Student: The target is the mannose-specific IIA component of a Lactobacillus PTS system, and the binder is an antibody Fv.

Target: MVEIVLASHGDYCLGLKQTAEMITGPAENLSALSFRPGEDPEQYQHDLQEMIESRMQKGEVLLLIDLKGGTPYNMAMLTKQKLDFKVIAGANVPMLLSLLTSSPANASEAVEIALNQENWGIELEEMPQVKHRRILK

Starting design: VH: QVQLQQSGTELMRPGASVKISCKAFGYIYKYATINWMKQRPGQGLDWIGYIYYNSGGTTNNRKFKGKATLTVDRSSSTAYMELSSLTSEDSAVYYCARADGLLFELGYWGQGTLVTVSA VL: DIVLTQSPTYLAVSLGQRATISCRASESVKLYPIQLLHWYQQKPGQPPKLLIYRASFLESGIPARFSGSGSRTDFTLTINPVETDDVATYYCQQTFSYPFTFGSGTKLEIK

This is the structural model for those sequences.
Amino acid sequence: MVEIVLASHGDYCLGLKQTAEMITGPAENLSALSFRPGEDPEQYQHDLQEMIESRMQKGEVLLLIDLKGGTPYNMAMLTKQKLDFKVIAGANVPMLLSLLTSSPANASEAVEIALNQENWGIELEEMPQVKHRRILK
Amino acid sequence: QVQLQQSGTELMRPGASVKISCKAFGYIYKYATINWMKQRPGQGLDWIGYIYYNSGGTTNNRKFKGKATLTVDRSSSTAYMELSSLTSEDSAVYYCARADGLLFELGYWGQGTLVTVSA
Amino acid sequence: DIVLTQSPTYLAVSLGQRATISCRASESVKLYPIQLLHWYQQKPGQPPKLLIYRASFLESGIPARFSGSGSRTDFTLTINPVETDDVATYYCQQTFSYPFTFGSGTKLEIK
């Protein structure tokens, strides 16, 4: 089973995990590490590396990040120099749900699911139109 | 291993009320719901509603509004369904089932409680 | 309310052969990208037992001869090969919209 790690500025990744688990039920392959204001980036990198190493004992790892750039991203890329895992930036709830409910066999398959634009769930919502039919005559 | 144990058979008269229990064993997931179903003899299943185990919030099928009341007692790990103003149409087996999350996959079922309403 | 129409109502299959049960929903049960359609087995005197969840995922402890497929409105439960232990009634259920509803059931028998 692919192990999914979430990283973000602030508690976005914790909220993402909570939202997903509220919907899917418990997700044993899902973990998260927030970068909070005032934290040491080097300590964050160490904690992220330890988390990824731990999850790699269970399966291949896909790291989902809030944004390209910033400390979570930069520390993830430094960690990627040492460890073999995949990284996707710009994660949202529909992307995470697609990963949790699809059961990808390996990290490459997980990346394909995550990058499928149909799984991003971004669309303009409109009220359904009601068809009017005349029954008389 | 038993995850949900329901109370026993109930023989009831019209107009009475009955309270069926569903005791949960082991760990209960934070967002678990206890769902209730009705099955008349030889027939299919009707979903009655569910209750959030931890908050006590409920969602009910409009078909059972005023008939079924769902409650939970976390201190005893027990969910309850009360059926009011019983008629012969309420004679059925009633099941509780647990879902972990909002996709409502009912992986854990109680053994069922037979309710018979006769004049 | 979403109506689930199962076919056939009764199904007799020779031991060792394939059984195919259809469930058609009156509306799509897709919660992007999730198919909120589940399959249960019920033997006489027993509660229903979850077989397949989200259209195609096999529940833990269920034999691999059970499988599910389909999307949106059209779903199929397949049993291959059929064994004597499979004599039961099978129900589909949707959990996409309230009220949650079950199909009317398919009774499987051995010829």
């Amino acid at each position: 089973m692919v192990e999914i790690v979430l990283a973000s500025h602030g508690d976005y990744c914790l909220g993402l995990k909570q939202t997903a688990e509220m919907i899917t039920g418990p997700a044993e392959n899902l973990s998260a590490l927030s970068f909070r204001p005032g934290e040491d980036p080097e300590q964050y990198q160490h904690d992220l590396q330890e988390m990824i190493e731990s999850r790699m004992q269970k399966g291949e790892v896909l790291l989902l990040i809030d944004l390209k750039g910033g400390t979570p991203y930069n520390m993830a890329m430094l960690t990627k120099q040492k460890l073999d895992f995949k990284v996707i930036a710009g994660a949202n709830v529909p992307m995470l749900l697609s990963l949790l409910t699809s059961s990808p066999a390996n990290a490459s398959e997980a990346v394909e699911i995550a990058l499928n634009q149909e799984n991003w769930g971004i669309e303009l919502e409109e009220m359904p139109q009601v068809k009017h039919r005349r029954i008389l005559k | 291993q038993v995850q949900l144990q329901q109370s026993g058979t109930e023989l009831m008269r019209p107009g009475a009320s009955v309270k069926i229990s569903c005791k949960a064993f082991g760990y209960i997931y934070k967002y678990a719901t206890i769902n209730w179903m009705k099955q008349r003899p030889g027939q299919g299943l009707d979903w009655i509603g569910y209750i959030y185990y931890n908050s006590g919030g409920t969602t009910n099928n409009r078909k059972f509004k005023g008939k079924a009341t769902l409650t939970v007692d976390r201190s005893s790990s027990t969910a309850y369904m009360e059926l009011s103003s019983l008629t012969s149409e309420d004679s059925a087996v009633y099941y509780c089932a647990r879902a972990d999350g909002l996709l409502f996959e009912l992986g854990y079922w109680g053994q069922g409680t037979l309710v018979t309403v006769s004049a | 309310d979403i109506v689930l129409t199962q076919s056939p109502t009764y199904l007799a299959v020779s031991l060792g052969q394939r059984a195919t049960i259809s469930c058609r929903a009156s509306e799509s049960v897709k919660l992007y990208p999730i198919q909120l359609l589940h399959w249960y087995q019920q033997k006489p005197g027993q509660p229903p037992k979850l077989l397949i969840y989200r259209a195609s995922f096999l529940e833990s402890g269920i034999p691999a001869r059970f499988s599910g497929s389909g999307s949106r409105t059209d779903f199929t439960l397949t049993i291959n090969p059929v064994e004597t232990d499979d004599v039961a009634t099978y129900y589909c259920q949707q959990t996409f919209s309230y009220p949650f509803t079950f199909g009317s059931g398919t009774k499987l028998e051995i010829k």

How does the binder sit?

Tutor: All structures and binding outcomes here are computer predictions, not measurements. Numbering runs sequentially along each chain, with HC for heavy and LC for light; residues without either label are the target's.

The HC covers a helix end and the following loop, from Gln18 to Pro26. HC Tyr29 and HC Tyr31 reach in from CDR-H1, while CDR-H3 forms backbone-to-backbone hydrogen bonds. The LC rests on helical Ser98, Thr101 and Ser102, and reaches Glu118 and Asn119. This design is our first template, and any variant that improves on the template replaces it.

Student: LC Pro33, in CDR-L1, packs against Ser98. Should I worry that LC Pro33Val might wreck binding?

Tutor: No, it is predicted to enhance it, and the variant becomes the template. Valine still packs against Ser98, so the contacts don't explain the gain. Removing proline's ring may let the loop settle more comfortably.

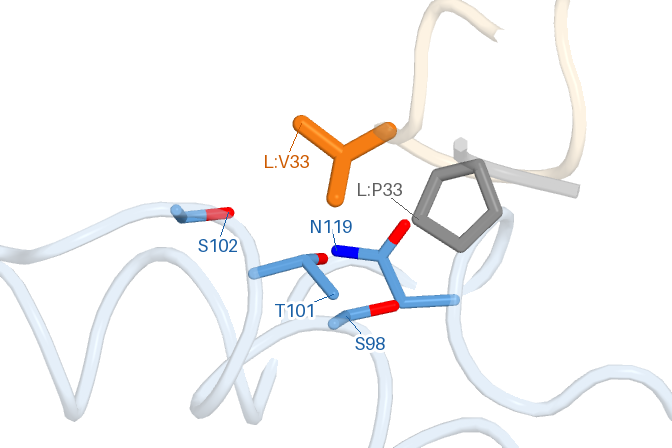
LC Pro33Val near Ser98 and Asn119, with the old side chain gray, the new one orange and target residues blue. Only one of the repeated predictions is pictured each time, with dashes for its possible hydrogen bonds; the text follows the consensus of the predictions, so the two can differ.

Student: HC Gly101, in CDR-H3, grazes Met22 through Gly25. Does HC Gly101Asp bind more tightly than the template?

Tutor: No, predicted binding is far weaker, with no reliable pose. The backbone runs close to the target here, probably leaving little room for a charged group that would have to shed its water.

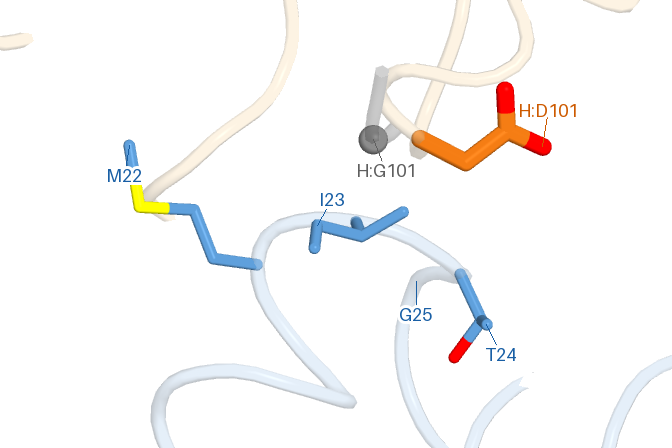
HC Gly101Asp beside Met22, Ile23, Thr24 and Gly25.

Student: LC Phe57, in CDR-L2, lies against Ser102 and Ser103. If the template acquires LC Phe57His, which way does binding move?

Tutor: Probably nowhere; the prediction stays about flat, so the template stands. Histidine trades that packing for a hydrogen bond to the Thr101 backbone, apparently an even exchange on this polar patch.

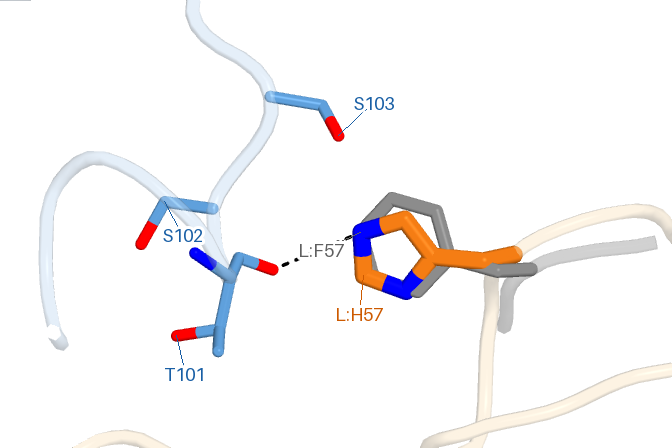
LC Phe57His beside Thr101, Ser102 and Ser103.

Student: HC Tyr29 hydrogen-bonds to the Glu21 backbone and packs on Gly25 and Pro26. What is the expected outcome of HC Tyr29Lys?

Tutor: Likely severely impaired binding. Lysine keeps only the Pro26 contact, and the backbone bond between HC Asp100 and Gly25 also goes. A flexible chain seems a poor replacement for a flat ring lying across a glycine-proline loop.

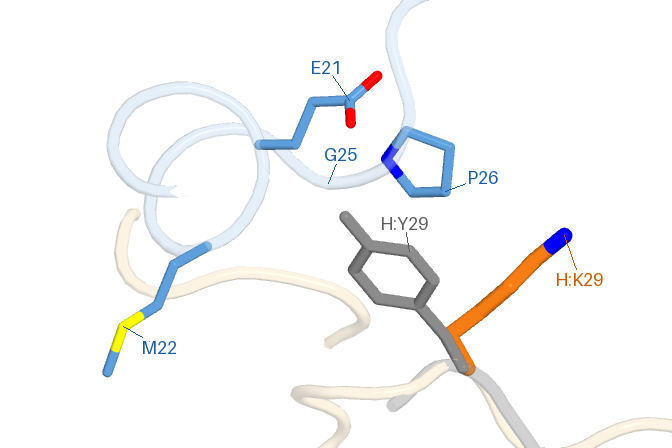
HC Tyr29Lys near Glu21, Gly25 and Pro26.

Student: HC Leu103, in CDR-H3, makes a backbone bond with Ile23 and packs against Ile23 and Thr24. Assume HC Leu103Trp is introduced. Is binding predicted to drop?

Tutor: Yes, steeply, and no dependable pose emerges. Tryptophan is hydrophobic too, but probably too bulky to fit while the backbones stay paired.

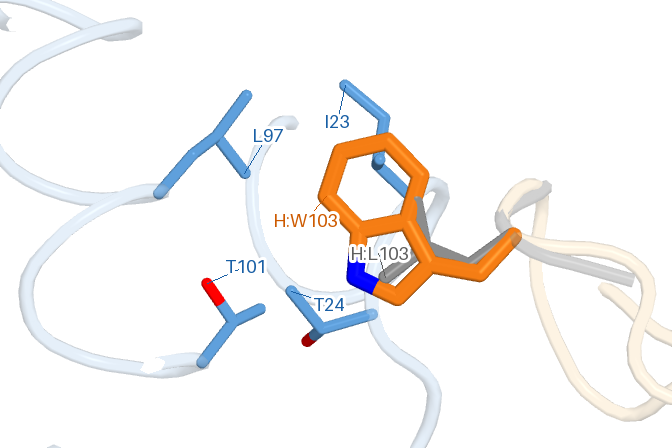
HC Leu103Trp among Ile23, Thr24, Leu97 and Thr101.

Student: HC Tyr31 hydrogen-bonds to Gln18 and rests on Glu21 and Met22. I'm worried about HC Tyr31Met. Should I be?

Tutor: Yes, binding is predicted to worsen greatly. Methionine holds on to Met22 but loses Gln18 and Glu21. This helix face mixes polar and oily groups, which likely suits a ring tipped with a hydroxyl.

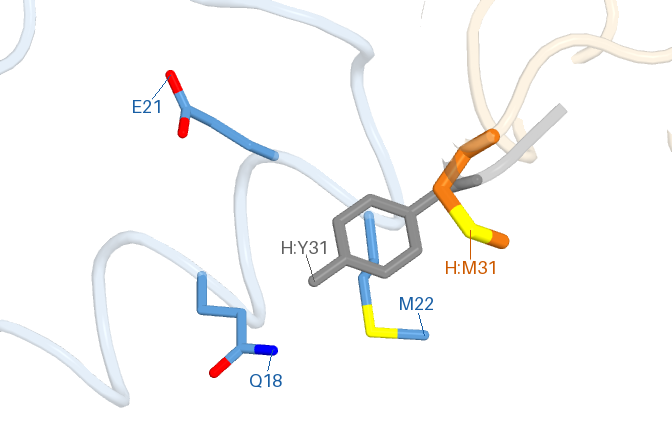
HC Tyr31Met facing Gln18, Glu21 and Met22.

Student: LC Ile34, in CDR-L1, packs against Thr101. Does LC Ile34Phe give tighter binding?

Tutor: No, it is computed to be much weaker. Yet phenylalanine reaches Ile23 and Leu97 as well, and LC Tyr32 gains hydrogen bonds to Pro94, Ser98 and Asn119. Meanwhile LC Tyr32 leaves Gly121 and HC Tyr31 leaves Glu21. The larger ring may shift the whole fit, so extra contacts need not mean a better design.

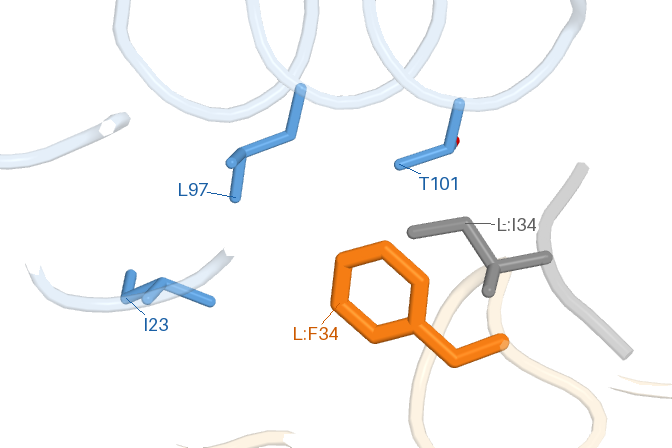
LC Ile34Phe beside Ile23, Leu97 and Thr101.

Student: HC Leu102, in CDR-H3, packs on Met22, Ile23 and Leu136, and makes a backbone bond with Ile23. Where would HC Leu102Gln take binding?

Tutor: Most likely it stays flat, and the template is unchanged. Glutamine keeps the Ile23 bond and packing but loses the other residues, while LC Val33 gains a backbone bond to Asn119. The backbone may matter more here than the side chain.

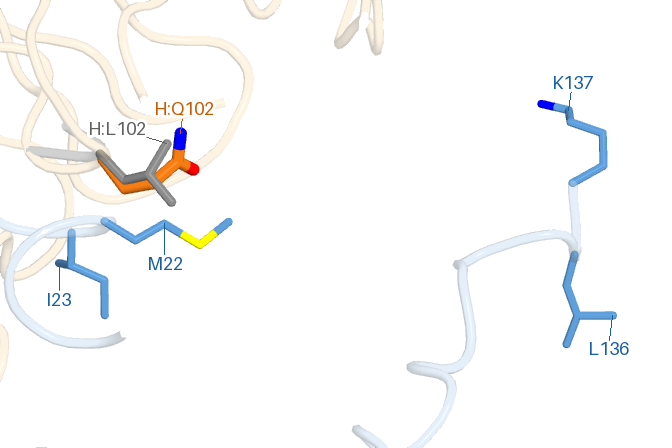
HC Leu102Gln near Met22, Ile23 and Leu136.

Student: Back to HC Tyr29, with its ring over Gly25 and Pro26 and its bond to Glu21. What should I expect from HC Tyr29Thr?

Tutor: Likely impaired binding, though less so than with lysine. Again only the Pro26 contact survives. Threonine has a hydroxyl, but is presumably too short to reach Glu21 or cover the loop.

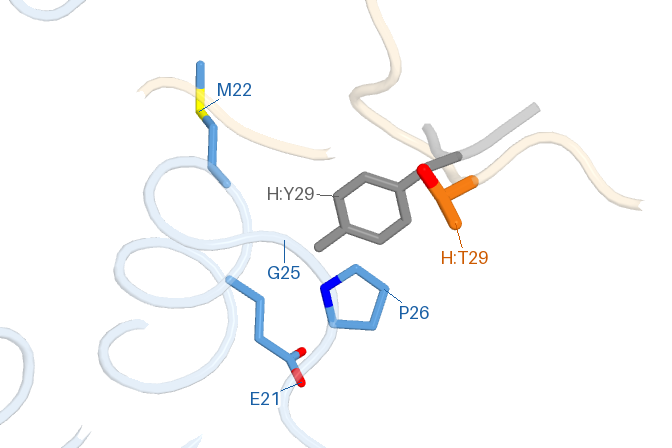
HC Tyr29Thr near Glu21, Gly25 and Pro26.

Student: Assume HC Tyr29Lys, HC Leu102Trp, LC Arg54Gln and LC Phe57Thr come together. LC Arg54 packs on Thr101 and bonds to its backbone; the others touch Glu21 to Pro26, Leu136, Ser102 and Ser103 as before. Is a drop predicted?

Tutor: Yes, a large one, with no trustworthy pose. HC Tyr29Lys is very damaging alone and could account for it, so we can't judge the other substitutions.

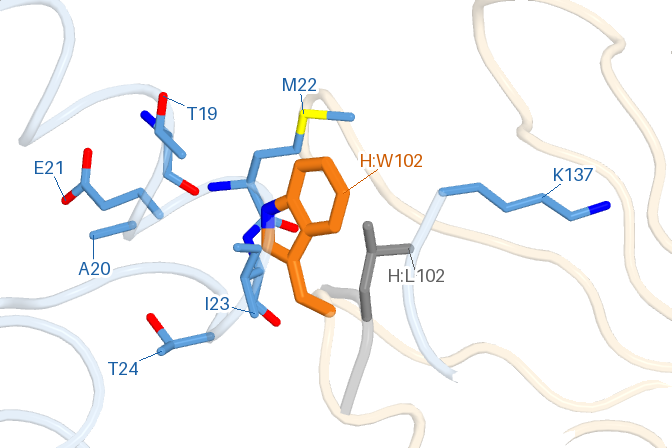
HC Leu102Trp near Met22, Ile23 and Lys137, with the variant laid onto the earlier design's pose.

Student: LC Thr95, in CDR-L3, only brushes Ile135. Should I fear that LC Thr95Val spoils binding?

Tutor: No, it should enhance predicted binding, and this variant becomes the template. Valine makes no lasting target contact, so the interface offers no explanation. Replacing a hydroxyl with a methyl might improve packing within the antibody.

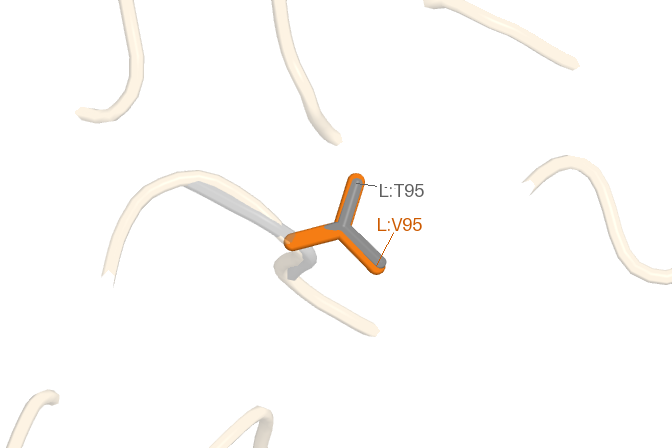
LC Thr95Val, with no target residue close enough to be drawn.

Student: HC Tyr52, in CDR-H2, just skims Met22. Does HC Tyr52Trp bind more tightly?

Tutor: No, modelled binding is essentially unchanged, so the template keeps tyrosine. The larger ring packs onto Met22, but HC Asp100 loses its backbone bond with Gly25. These effects may cancel.

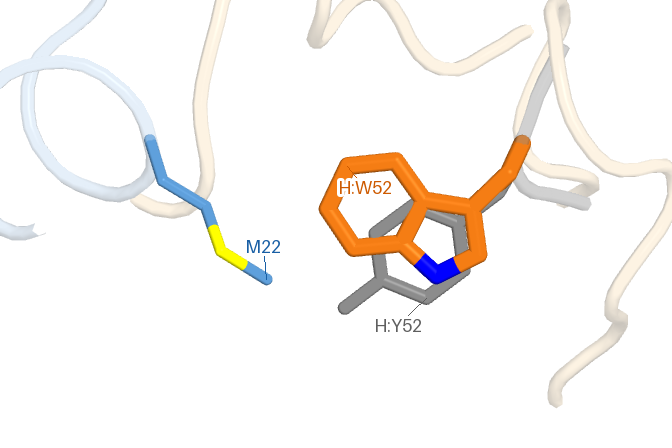
HC Tyr52Trp beside Met22.

Student: Suppose the template acquires HC Tyr52Ser, HC Asp100Gln, HC Gly101Ser and LC Phe57Tyr. The old residues, in that order, skim Met22, pair backbones with Gly25, graze the helix end and pack on Ser102. Which way does binding go?

Tutor: Downward, by the prediction. HC Ser101 packs on Thr24 and LC Tyr57 adds a bond to the Ser102 backbone. However, HC Ser52 loses touch with the target, HC Gln100 only grazes Gly25, and HC Tyr31 lets go of Gln18 and Glu21. A loosened HC grip is plausible, but no single substitution can be blamed.

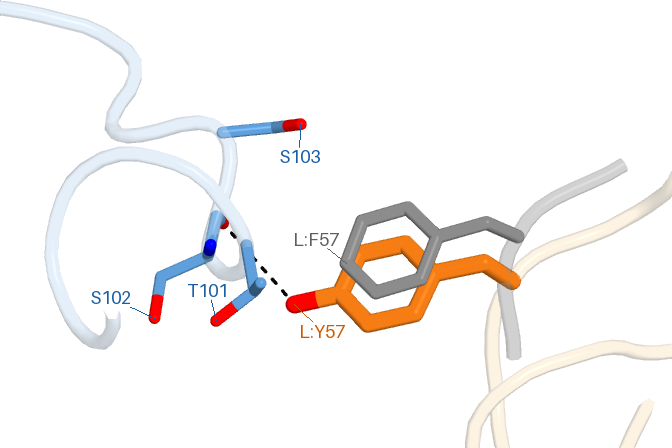
LC Phe57Tyr beside Thr101, Ser102 and Ser103.

Student: What is expected from HC Tyr29Phe, HC Tyr31Leu, HC Gly101Tyr and HC Leu103Ile together? The tyrosines bond to Glu21 and Gln18, while the glycine and leucine lie against Ile23 and Thr24.

Tutor: Binding is likely greatly impaired, and no convincing pose forms. Both hydrogen-bonding hydroxyls vanish while a large ring enters the glycine's close quarters. Either could hurt, and this variant can't separate them.

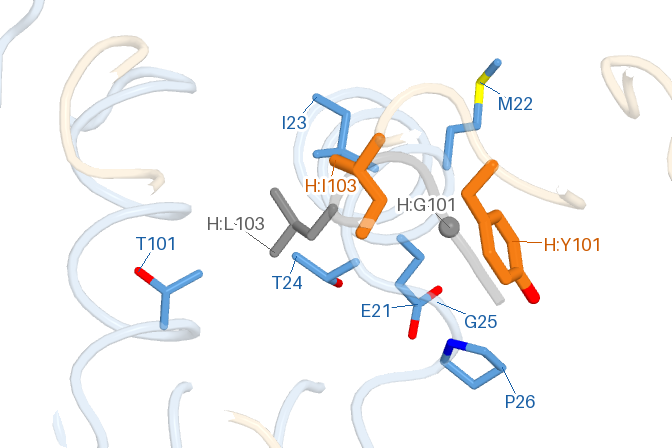
HC Gly101Tyr and HC Leu103Ile along the target from Glu21 to Pro26.

Student: Assume HC Tyr52Trp, LC Val33Ser, LC Ser97Asp and LC Phe100Leu are introduced. HC Tyr52 skims Met22, LC Val33 packs on Ser98 and bonds through its backbone to Asn119, and the two CDR-L3 residues have no regular target contact. Is binding predicted to drop?

Tutor: No, it's predicted to rise, and all four enter the template. LC Ser33 keeps the backbone bond and adds a side-chain bond to Asn119, whose amide suits a hydroxyl. HC Trp52 packs on Met22 and LC Ile34 gains Leu97, though HC Leu102 loses its packing on Met22 and Ile23. The CDR-L3 pair still makes no steady contact. HC Tyr52Trp is neutral alone, so the LC changes probably contribute, but none is isolated.

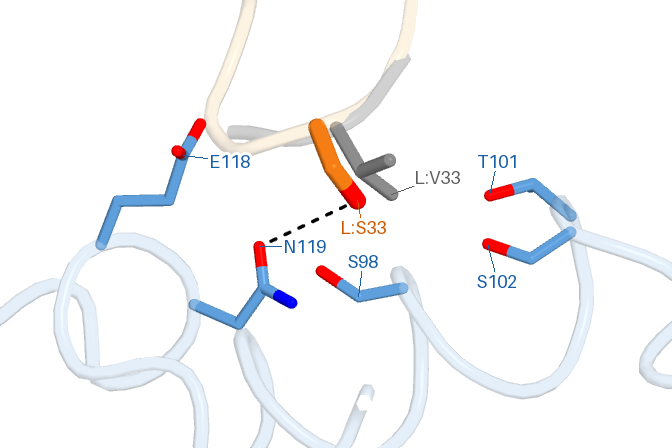
LC Val33Ser near Ser98, Glu118 and Asn119.

Student: HC Trp52 now packs on Met22, HC Leu103 on Ile23 and Thr24, and LC Phe57 on Ser102, while LC Glu27 has no steady contact. Should I worry about combining HC Trp52Glu, HC Leu103Ser, LC Glu27Val and LC Phe57Ser?

Tutor: Yes, binding is predicted to worsen. HC Glu52, LC Val27 and LC Ser57 make no lasting contact. HC Ser103 keeps its backbone bond and adds a side-chain bond to the Ile23 backbone, and HC Leu102 pairs backbones with Met22. These bonds apparently don't repay the lost packing, though the cost can't be assigned to one position.

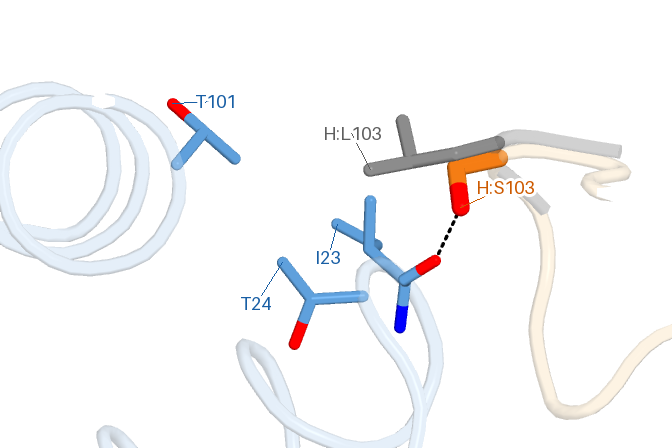
HC Leu103Ser near Ile23, Thr24 and Thr101.

Student: And HC Leu103Gly alone, removing the side chain that lies on Ile23 and Thr24? Does that bind more tightly?

Tutor: No, predicted binding is weaker. The backbone bond with Ile23 remains but the packing goes, suggesting that leucine's side chain matters in its own right. Glycine may also make the loop floppier.

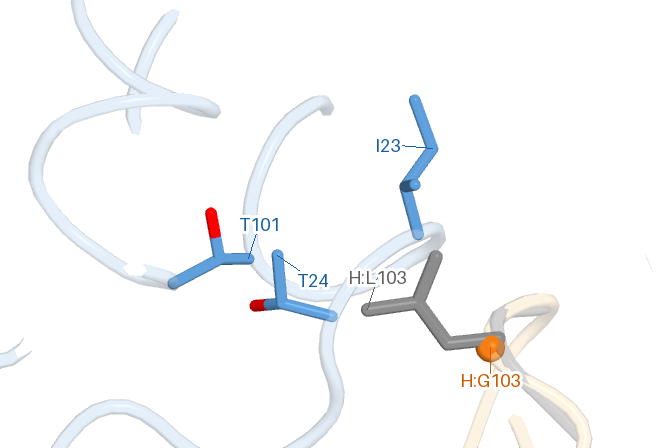
HC Leu103Gly near Ile23, Thr24 and Thr101.

Student: Which design is best overall?

Tutor: The current template, which differs from the start by HC Tyr52Trp, LC Pro33Ser, LC Thr95Val, LC Ser97Asp and LC Phe100Leu. Its predicted binding is far better, and its confidently modelled interface also includes a salt bridge from LC Lys30 to Glu118.

Final design: VH: QVQLQQSGTELMRPGASVKISCKAFGYIYKYATINWMKQRPGQGLDWIGYIWYNSGGTTNNRKFKGKATLTVDRSSSTAYMELSSLTSEDSAVYYCARADGLLFELGYWGQGTLVTVSA VL: DIVLTQSPTYLAVSLGQRATISCRASESVKLYSIQLLHWYQQKPGQPPKLLIYRASFLESGIPARFSGSGSRTDFTLTINPVETDDVATYYCQQVFDYPLTFGSGTKLEIK

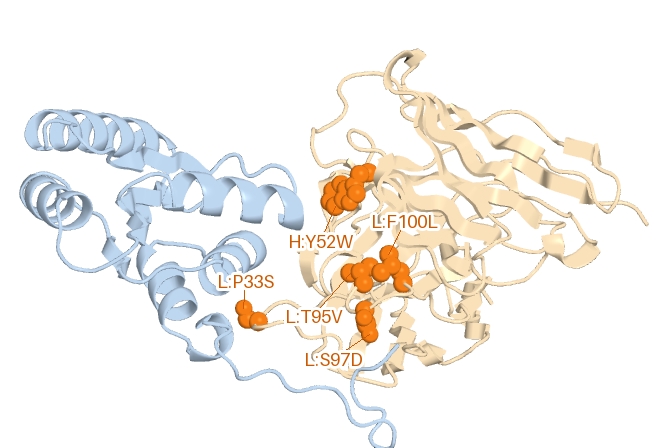
The whole final complex, with the target pale blue, the binder pale orange and side chains that differ from the start as orange spheres.

Student: So what does this target want from a binder?

Tutor: The predictions favor a close HC fit from Gln18 to Pro26. That means tyrosine at HC 29 and HC 31, each offering a ring and a hydrogen bond, and CDR-H3 backbone pairing with Ile23. They favor glycine at HC 101 and a medium hydrophobic side chain, leucine, at HC 103.

On the LC, they favor isoleucine over phenylalanine at position 34, against Leu97 and Thr101. Valine beats proline at LC 33, and serine bonding to Asn119 belongs to the best combination. Valine at LC 95 helps without steady target contact. There is some freedom elsewhere: HC 52 accepts tyrosine or tryptophan, HC 102 leucine or glutamine, and LC 57 phenylalanine or histidine.

They argue against removing the CDR-H1 rings, putting aspartate at HC 101, adding bulk at HC 103 or LC 34, and stripping away the HC 103 side chain.